Side-chain swaps in a nanobody designed against a Ruminococcus barstar-domain protein

The target is a barstar (barnase inhibitor) domain-containing protein from Ruminococcus.

Target sequence: MSDYVEIIENDGSLDVMFYIDRDEIMAIGEELAAINANAYMNGYNWQALLDCYITKFAPGLAFAFEADSEADMFAAYFEKSEEGARNAMTLVNIIKSLIEDKQKLFRFVSEYGDEVDWD

Starting nanobody, numbered sequentially along the chain: QVQLQESGGGTVQPGGSLKLSCSAAPETGITIYAMGWFRQAPGQEREFVAGIDDLTGDPYYADSVKGRFTISRDNAMNAVYLQMNSVKAEDTAVYYCAAVIIFRRGGRLFRRTYWGQGTQVTVSS

This is the structural model for those sequences.
Amino acid sequence: MSDYVEIIENDGSLDVMFYIDRDEIMAIGEELAAINANAYMNGYNWQALLDCYITKFAPGLAFAFEADSEADMFAAYFEKSEEGARNAMTLVNIIKSLIEDKQKLFRFVSEYGDEVDWD
Amino acid sequence: QVQLQESGGGTVQPGGSLKLSCSAAPETGITIYAMGWFRQAPGQEREFVAGIDDLTGDPYYADSVKGRFTISRDNAMNAVYLQMNSVKAEDTAVYYCAAVIIFRRGGRLFRRTYWGQGTQVTVSS
Repeated sequence: MSDYVEIIENDGSLDVMFYIDRDEIMAIGEELAAINANAYMNGYNWQALLDCYITKFAPGLAFAFEADSEADMFAAYFEKSEEGARNAMTLVNIIKSLIEDKQKLFRFVSEYGDEVDWD
Repeated sequence: QVQLQESGGGTVQPGGSLKLSCSAAPETGITIYAMGWFRQAPGQEREFVAGIDDLTGDPYYADSVKGRFTISRDNAMNAVYLQMNSVKAEDTAVYYCAAVIIFRRGGRLFRRTYWGQGTQVTVSS
């Protein structure tokens, strides 16, 4: 069980919660800053990176959720439906794949970081 | 926060072409991050067709339409177009324009998706 990302079922939505303030996530963020000077990797930067990644590799997901960011958290909101649940899990799996395969994440930021709309 | 209006739907023969248009009217201070097209045939789930990123201008497509459809954007008019070529019977659907906006309010960054009302495309021999 990952302590940095989870799906929470609320009355009106399925929420993907990505906690930026976890030690593992903060450590990865520091490594990303060495690759791209704009990558401060607060919640706003993670939203921007994920938006870029999604349009390139999971474009059907790009329009499937609404989201909020704060400095220490990214939250994405999906409809409570079979399709919404599949989409929420897809986002969770994307986040896990980037966090747990740092070479993949570092290559992405190295190659596409200048296409990310960093704050 | 953004109003979307589609046009250009209609009937087209298999192998033919049709061009869809979507204009966006964002409220003052709202920036459109991405625009795209989805479609829904009777009895099926809505599926992604094509999108275009505001920042890079790069288009992206569903596998089922690659090589046949082209999405483009007119930045001056806040409009996107879907050029549909070599159409097939399975392209028959209601086509929906969508836009993603990103805005700040109360110290938070919000991402919201807006949808048009849809335009019917019918491919018939």

All structures and binding outcomes described here are computed predictions rather than measurements.

1. The first trial swaps the nanobody's arginine 111 to valine, in CDR3, and predicted affinity falls steeply. In the starting design, Arg111 forms a salt bridge with target Asp51, lies against Phe65 and Ala67, and hydrogen-bonds to the backbone of Ala62 and Phe65, while its own main chain pairs with that of Ala67. Valine has neither the reach nor the charge to replace this side chain. The variant cannot be placed reliably on the target, and the starting design remains the template, the best design so far and the basis for the next swap.

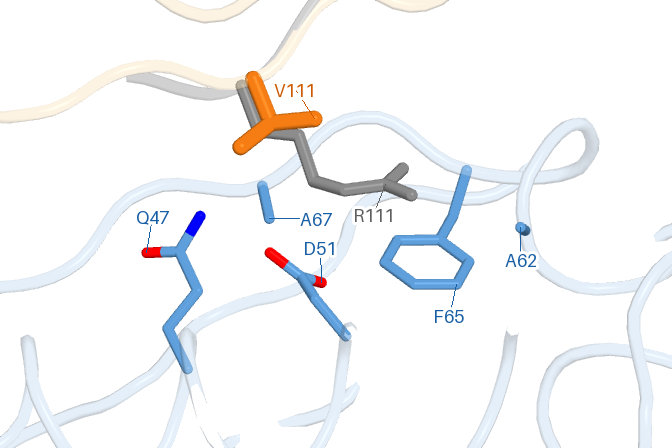
Arginine 111 to valine, with the old side chain in gray, the new one in orange, and target Gln47, Asp51, Ala62, Phe65 and Ala67 in blue. The close-ups each come from a single predicted structure, whose polar contacts are dashed; the description keeps to bonds found in a majority of the models.

2. Two CDR3 swaps, leucine 109 to phenylalanine and arginine 111 to asparagine, make predicted binding much weaker. The template's Leu109 rests on target Tyr44 and shares a main-chain hydrogen bond with Ser69. Asparagine can donate hydrogen bonds, but it is neutral and probably too short to stand in for arginine. No dependable complex emerges, and the effect of the phenylalanine cannot be separated out.

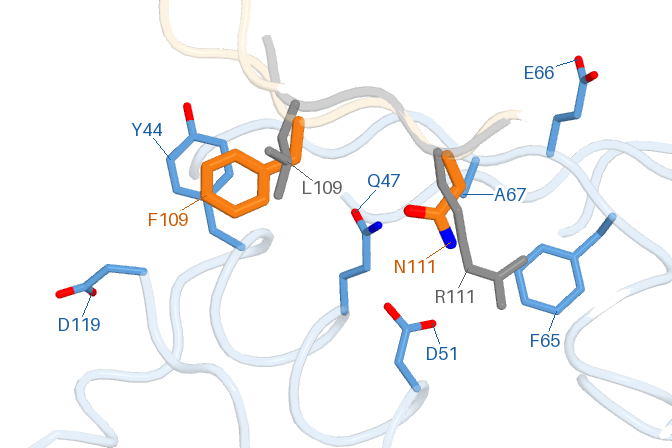
Arginine 111 to asparagine and leucine 109 to phenylalanine, among target residues including Tyr44, Asp51, Phe65 and Ala67.

3. Tyrosine 33 to alanine in CDR1, together with arginine 111 to glycine, is expected to hurt badly. Both original side chains contact target Asp51, so the pair strips away that carboxylate's packing partners along with its countercharge. Glycine may also loosen CDR3. The binding geometry is too uncertain to describe, and the template is unchanged.

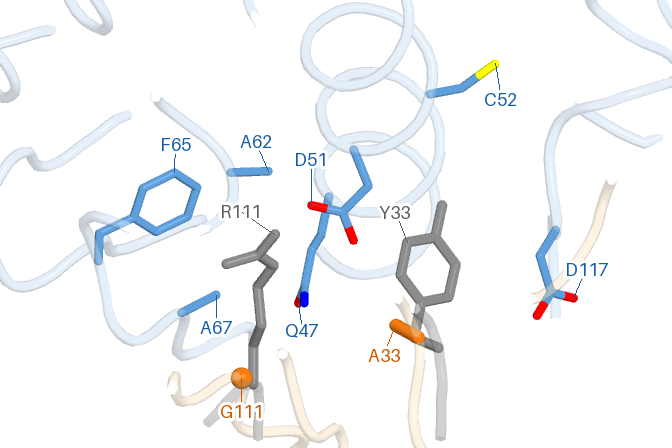
Arginine 111 to glycine and tyrosine 33 to alanine, with target residues including Asp51, Phe65, Ala67 and Asp117.

4. With glycine 107 to valine and arginine 111 to phenylalanine, both in CDR3, computed binding goes down sharply. The backbone of binder Gly107 hydrogen-bonds to target Tyr44 in the template, an arrangement that a branched residue might strain. Phenylalanine supplies bulk at 111 but no charge or side-chain hydrogen bonds. There is again no trustworthy placement from which to read new contacts, and neither swap is kept.

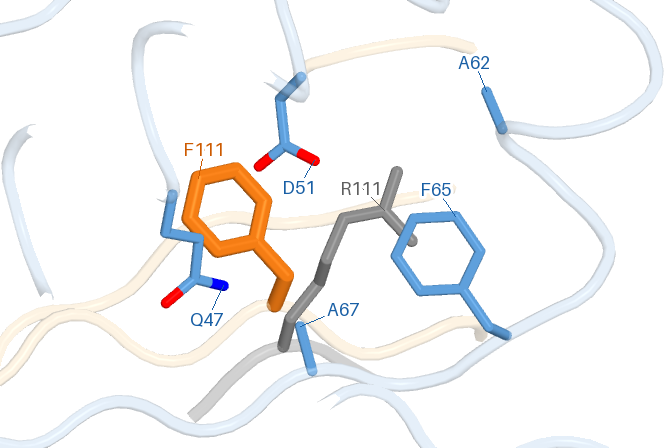
Arginine 111 to phenylalanine, beside target Gln47, Asp51, Ala62, Phe65 and Ala67.

5. This trial combines tyrosine 33 to lysine in CDR1 with phenylalanine 110 to leucine in CDR3, and predicted affinity rises. Whereas Tyr33 presses against target Asp51, Lys33 only grazes Asp51 and Asp117. Leu110 sits against target Asp68 just as the phenylalanine does. A positive charge near these acidic residues may be favorable even without a salt bridge, but the contacts offer no clear explanation and neither swap can be credited alone. Both enter the template.

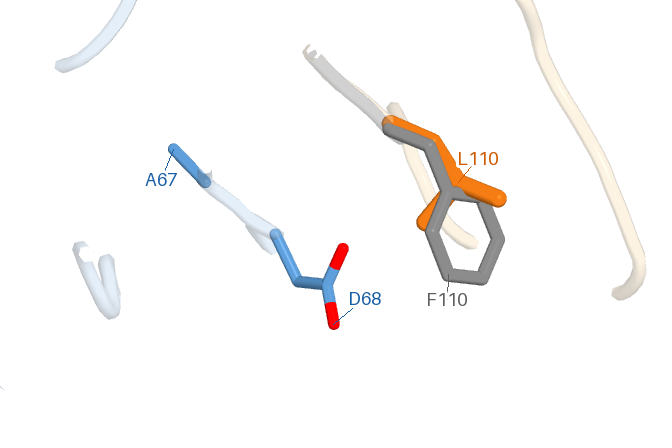
Phenylalanine 110 to leucine, next to target Ala67 and Asp68.

6. Alanine 34 to leucine in CDR1 and leucine 109 to tryptophan in CDR3 are jointly predicted to be helpful. Binder position 34 still meets Phe63, on a target helix, now with a larger nonpolar side chain. Trp109 preserves the contact with target Tyr44 and the main-chain bond to Ser69, and extends to Asp119. Binder Thr113 also gains a hydrogen bond to the backbone of target Phe63. Fuller packing at either site could account for the gain, and both swaps are carried forward.

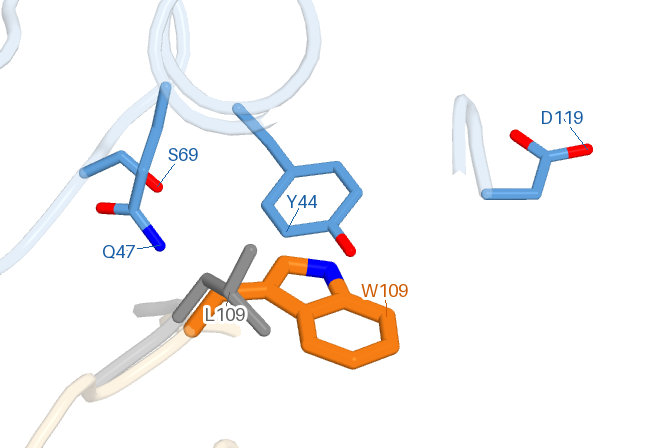
Leucine 109 to tryptophan, with target Tyr44, Gln47, Ser69 and Asp119.

7. Swapping aspartate 53 to threonine in CDR2 and tryptophan 109 to valine leaves predicted binding about the same. Either residue at 53 merely brushes target Thr55. Val109 retains the contacts with target Tyr44 and Ser69 but falls short of Asp119, and binder Thr113 loses its bond to the Phe63 backbone. Unless the two swaps offset each other, this suggests that the tryptophan's extra reach matters little. The template keeps Asp53 and Trp109.

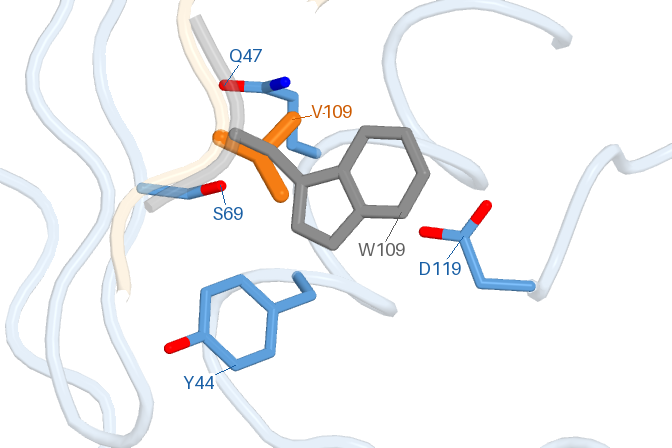
Tryptophan 109 to valine, with target Tyr44, Gln47, Ser69 and Asp119.

8. When glycine 36 to threonine in CDR1 accompanies isoleucine 102 to valine in CDR3, computed binding goes down. Thr36 comes up against target Phe63, which the glycine hardly reaches, and the faint contact of position 102 shifts from target Asp51 to Tyr44 and Gln47. Elsewhere, binder Leu55 and Arg108 gain packing, but Trp109 leaves target Asp119, Leu110 leaves Asp68, and Arg112 loses its salt bridge to Glu66. Added bulk beside Phe63 may nudge the whole interface, although the shorter residue at 102 could also be responsible. The pair is dropped.

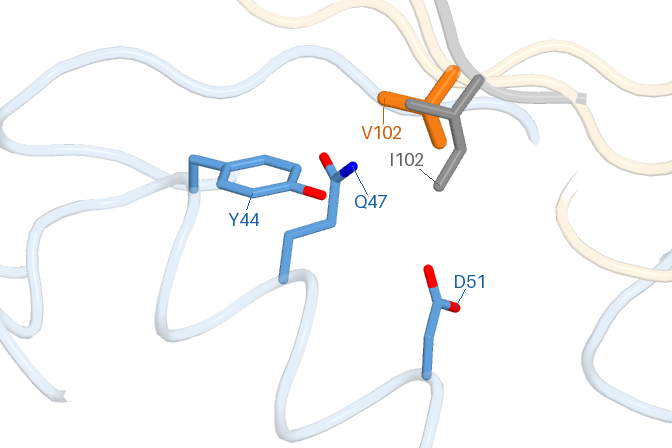
Isoleucine 102 to valine, near target Tyr44, Gln47 and Asp51.

9. Leucine 55 to lysine, a single CDR2 swap, is predicted to be harmless but brings no gain. The template's leucine has no consistent partner, whereas the lysine forms a salt bridge with target Asp117 and a hydrogen bond to the backbone of Glu115. Meanwhile binder Trp109 loses its main-chain bond to target Ser69 and its contact with Asp119. Those losses, or the cost of removing water from charged groups, may cancel the new interactions. Leu55 stays.

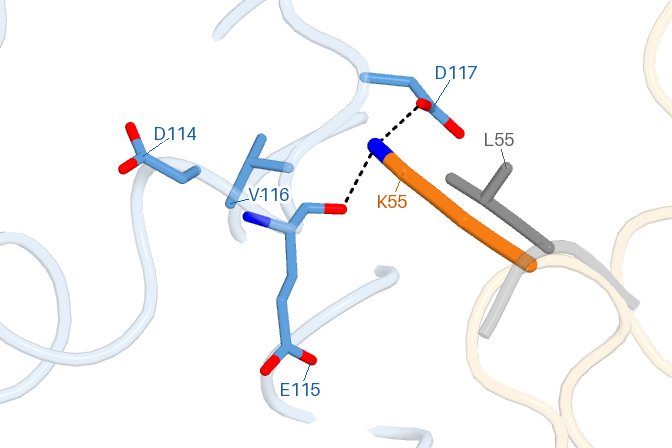
Leucine 55 to lysine, alongside target Asp114, Glu115, Val116 and Asp117.

10. After arginine 108 to lysine and leucine 110 to glycine, both in CDR3, predicted affinity holds roughly steady. Arg108 forms a salt bridge with target Asp68 and lies along Glu70, while Lys108 only skims Tyr44 and Ser69. Gly110 reduces the leucine's packing against Asp68 to a glancing contact. These two side chains therefore appear to contribute less than their contacts with the acidic target strand would suggest. The template remains as it is.

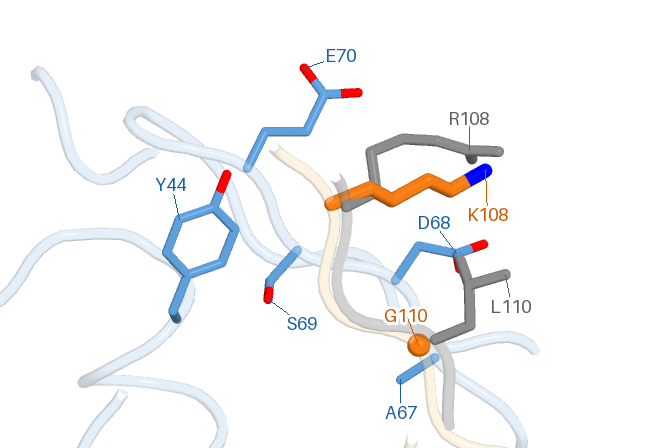
Arginine 108 to lysine and leucine 110 to glycine, with target Tyr44 and Ala67 through Glu70.

11. Leucine 34 to glutamate in CDR1, paired with arginine 112 to isoleucine in CDR3, is predicted to be very harmful. Glu34 still meets target Phe63, but brings a carboxylate to a nonpolar surface. Ile112 scarcely reaches target Glu66, giving up the arginine's salt bridges to Glu66 and Asp68 and its hydrogen bond to the Ala67 backbone. Among other shifts, binder Arg111 no longer packs against target Asp51. Burying a charge and losing charge pairs are both plausible causes, which this trial cannot distinguish. Neither swap is retained.

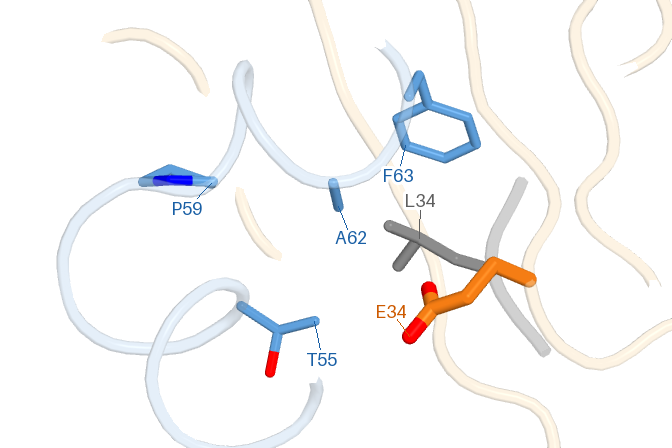
Leucine 34 to glutamate, with target Thr55, Pro59, Ala62 and Phe63.

12. Alanine 99 to arginine in CDR3 is expected neither to help nor to hurt. Both residues make only marginal contact with target Phe63, and the arginine finds no acidic partner. The side chain probably points away from the interface, where extra size and charge would achieve little. The template keeps Ala99.

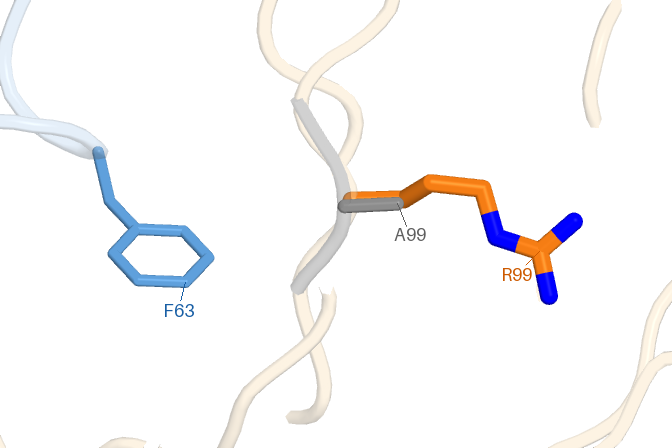
Alanine 99 to arginine, near target Phe63.

13. The CDR2 swaps threonine 56 to leucine and tyrosine 60 to phenylalanine leave computed binding essentially level. Position 56 loses a fleeting contact with target Glu115. Phe60 remains on target Thr55 and Pro59 and trades Lys56 for Phe63, suggesting that the ring matters more here than the hydroxyl. Binder Ile102 gains packing against target Tyr44, while Trp109, Arg111 and Arg112 lose some contact with target Asp119, Asp51 and Glu66, respectively. The swaps are not adopted.

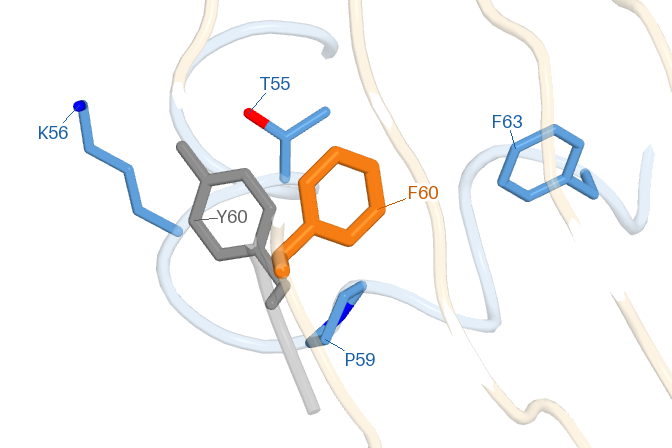
Tyrosine 60 to phenylalanine, with target Thr55, Lys56, Pro59 and Phe63.

14. Threonine 113 to valine, alone in CDR3, makes predicted binding stronger. The threonine touches target Phe63 and hydrogen-bonds to the backbone of Phe63 and Phe65. Valine has nearly the same shape, with a methyl in place of the hydroxyl. It forfeits those bonds, but packs against both Phe63 and Glu66, and its backbone hydrogen-bonds to Glu66. A nonpolar group seems to suit the edge of the Phe63 patch, perhaps because the hydroxyl's bonds barely repay its removal from water. Val113 joins the template.

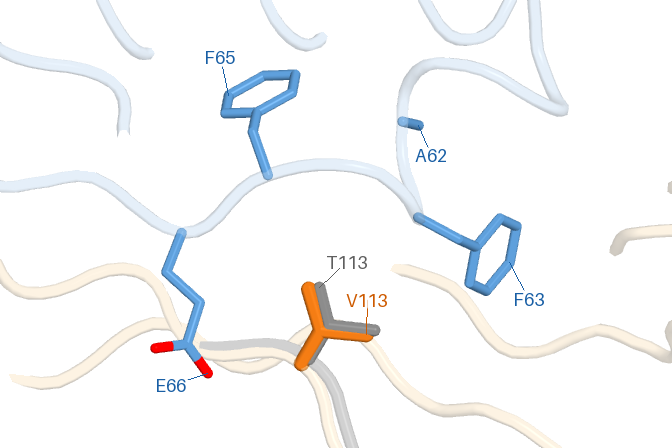
Threonine 113 to valine, with target Ala62, Phe63, Phe65 and Glu66.

15. With methionine 35 to valine in CDR1 and leucine 55 to lysine in CDR2, predicted affinity hardly moves. Position 35 stays at the fringe of target Phe63. Lys55 again pairs with target Asp117 and bonds to the Glu115 backbone, while binder Glu45 and Val113 lose packing against target Glu83 and Glu66, respectively. As in trial 9, the added salt bridge comes with no net benefit, and the template stands.

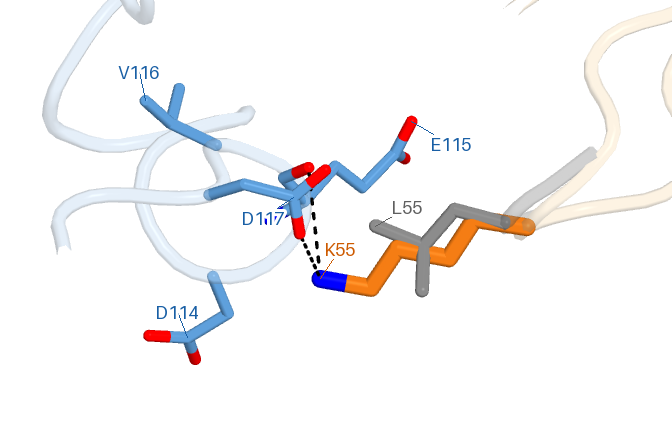
Leucine 55 to lysine, beside target Asp114 through Asp117.

16. Arginine 111 to phenylalanine, this time on its own, sends computed binding far down. Phe111 keeps the packing against target Phe65 and Ala67 and the main-chain pairing with Ala67. It loses the Asp51 salt bridge, the packing against Gln47 and Asp51, and the hydrogen bonds to the Ala62 and Phe65 backbone. Binder Thr56 and Val113 also lose packing. Since bulk alone does not suffice, arginine's charge and hydrogen bonding are the likely requirement, consistent with every other replacement at this position. The swap is discarded.

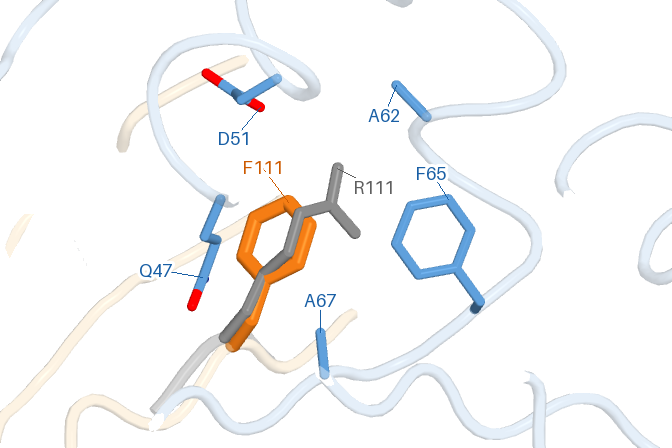
Arginine 111 to phenylalanine, with target Gln47, Asp51, Ala62, Phe65 and Ala67.

The best design overall is the template established in trial 14, whose predicted binding is much stronger than that of the start. It carries tyrosine 33 to lysine, alanine 34 to leucine, leucine 109 to tryptophan, phenylalanine 110 to leucine and threonine 113 to valine.

Final nanobody: QVQLQESGGGTVQPGGSLKLSCSAAPETGITIKLMGWFRQAPGQEREFVAGIDDLTGDPYYADSVKGRFTISRDNAMNAVYLQMNSVKAEDTAVYYCAAVIIFRRGGRWLRRVYWGQGTQVTVSS

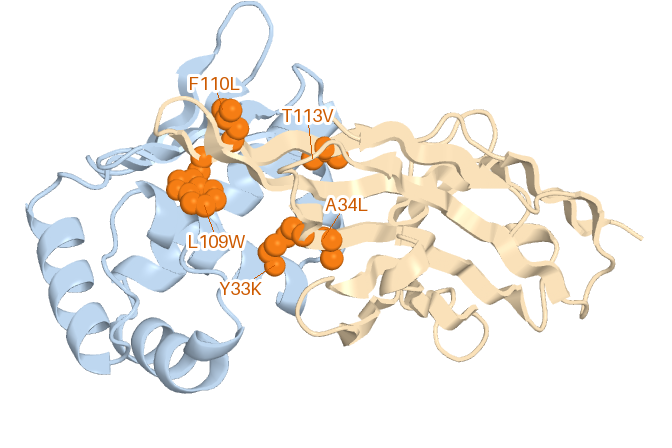
The whole final complex, with the target in pale blue, the binder in pale orange, and the side chains that differ from the start as orange spheres.

Above all, the predictions favor arginine at binder position 111, joining target Asp51 to the backbone of Ala62 and Phe65. Around it, they favor a CDR3 whose main chain pairs with target Ala67 and Ser69, with a nonpolar residue at 109 against Tyr44 and probably arginine at 112 facing Glu66 and Asp68. They also favor a hydrophobic enclosure for target Phe63, formed by binder Leu34, Phe38, Ala98, Val100, Val113 and Trp115, with aromatic residues at 48 and 60 covering target Pro59. Lys33 with Leu110, and Leu34 with Trp109, are supported only as pairs, whereas Val113 is supported on its own.

The clearest thing to avoid is replacing Arg111. On the evidence of paired swaps, the predictions also disfavor an acid at 34 combined with loss of Arg112, and a larger residue at 36 combined with a smaller one at 102. Binder positions 55, 99, 108 and 110 appear tolerant, and extra positive charge at 55 or 99 brings no predicted gain, despite the target's many acidic residues.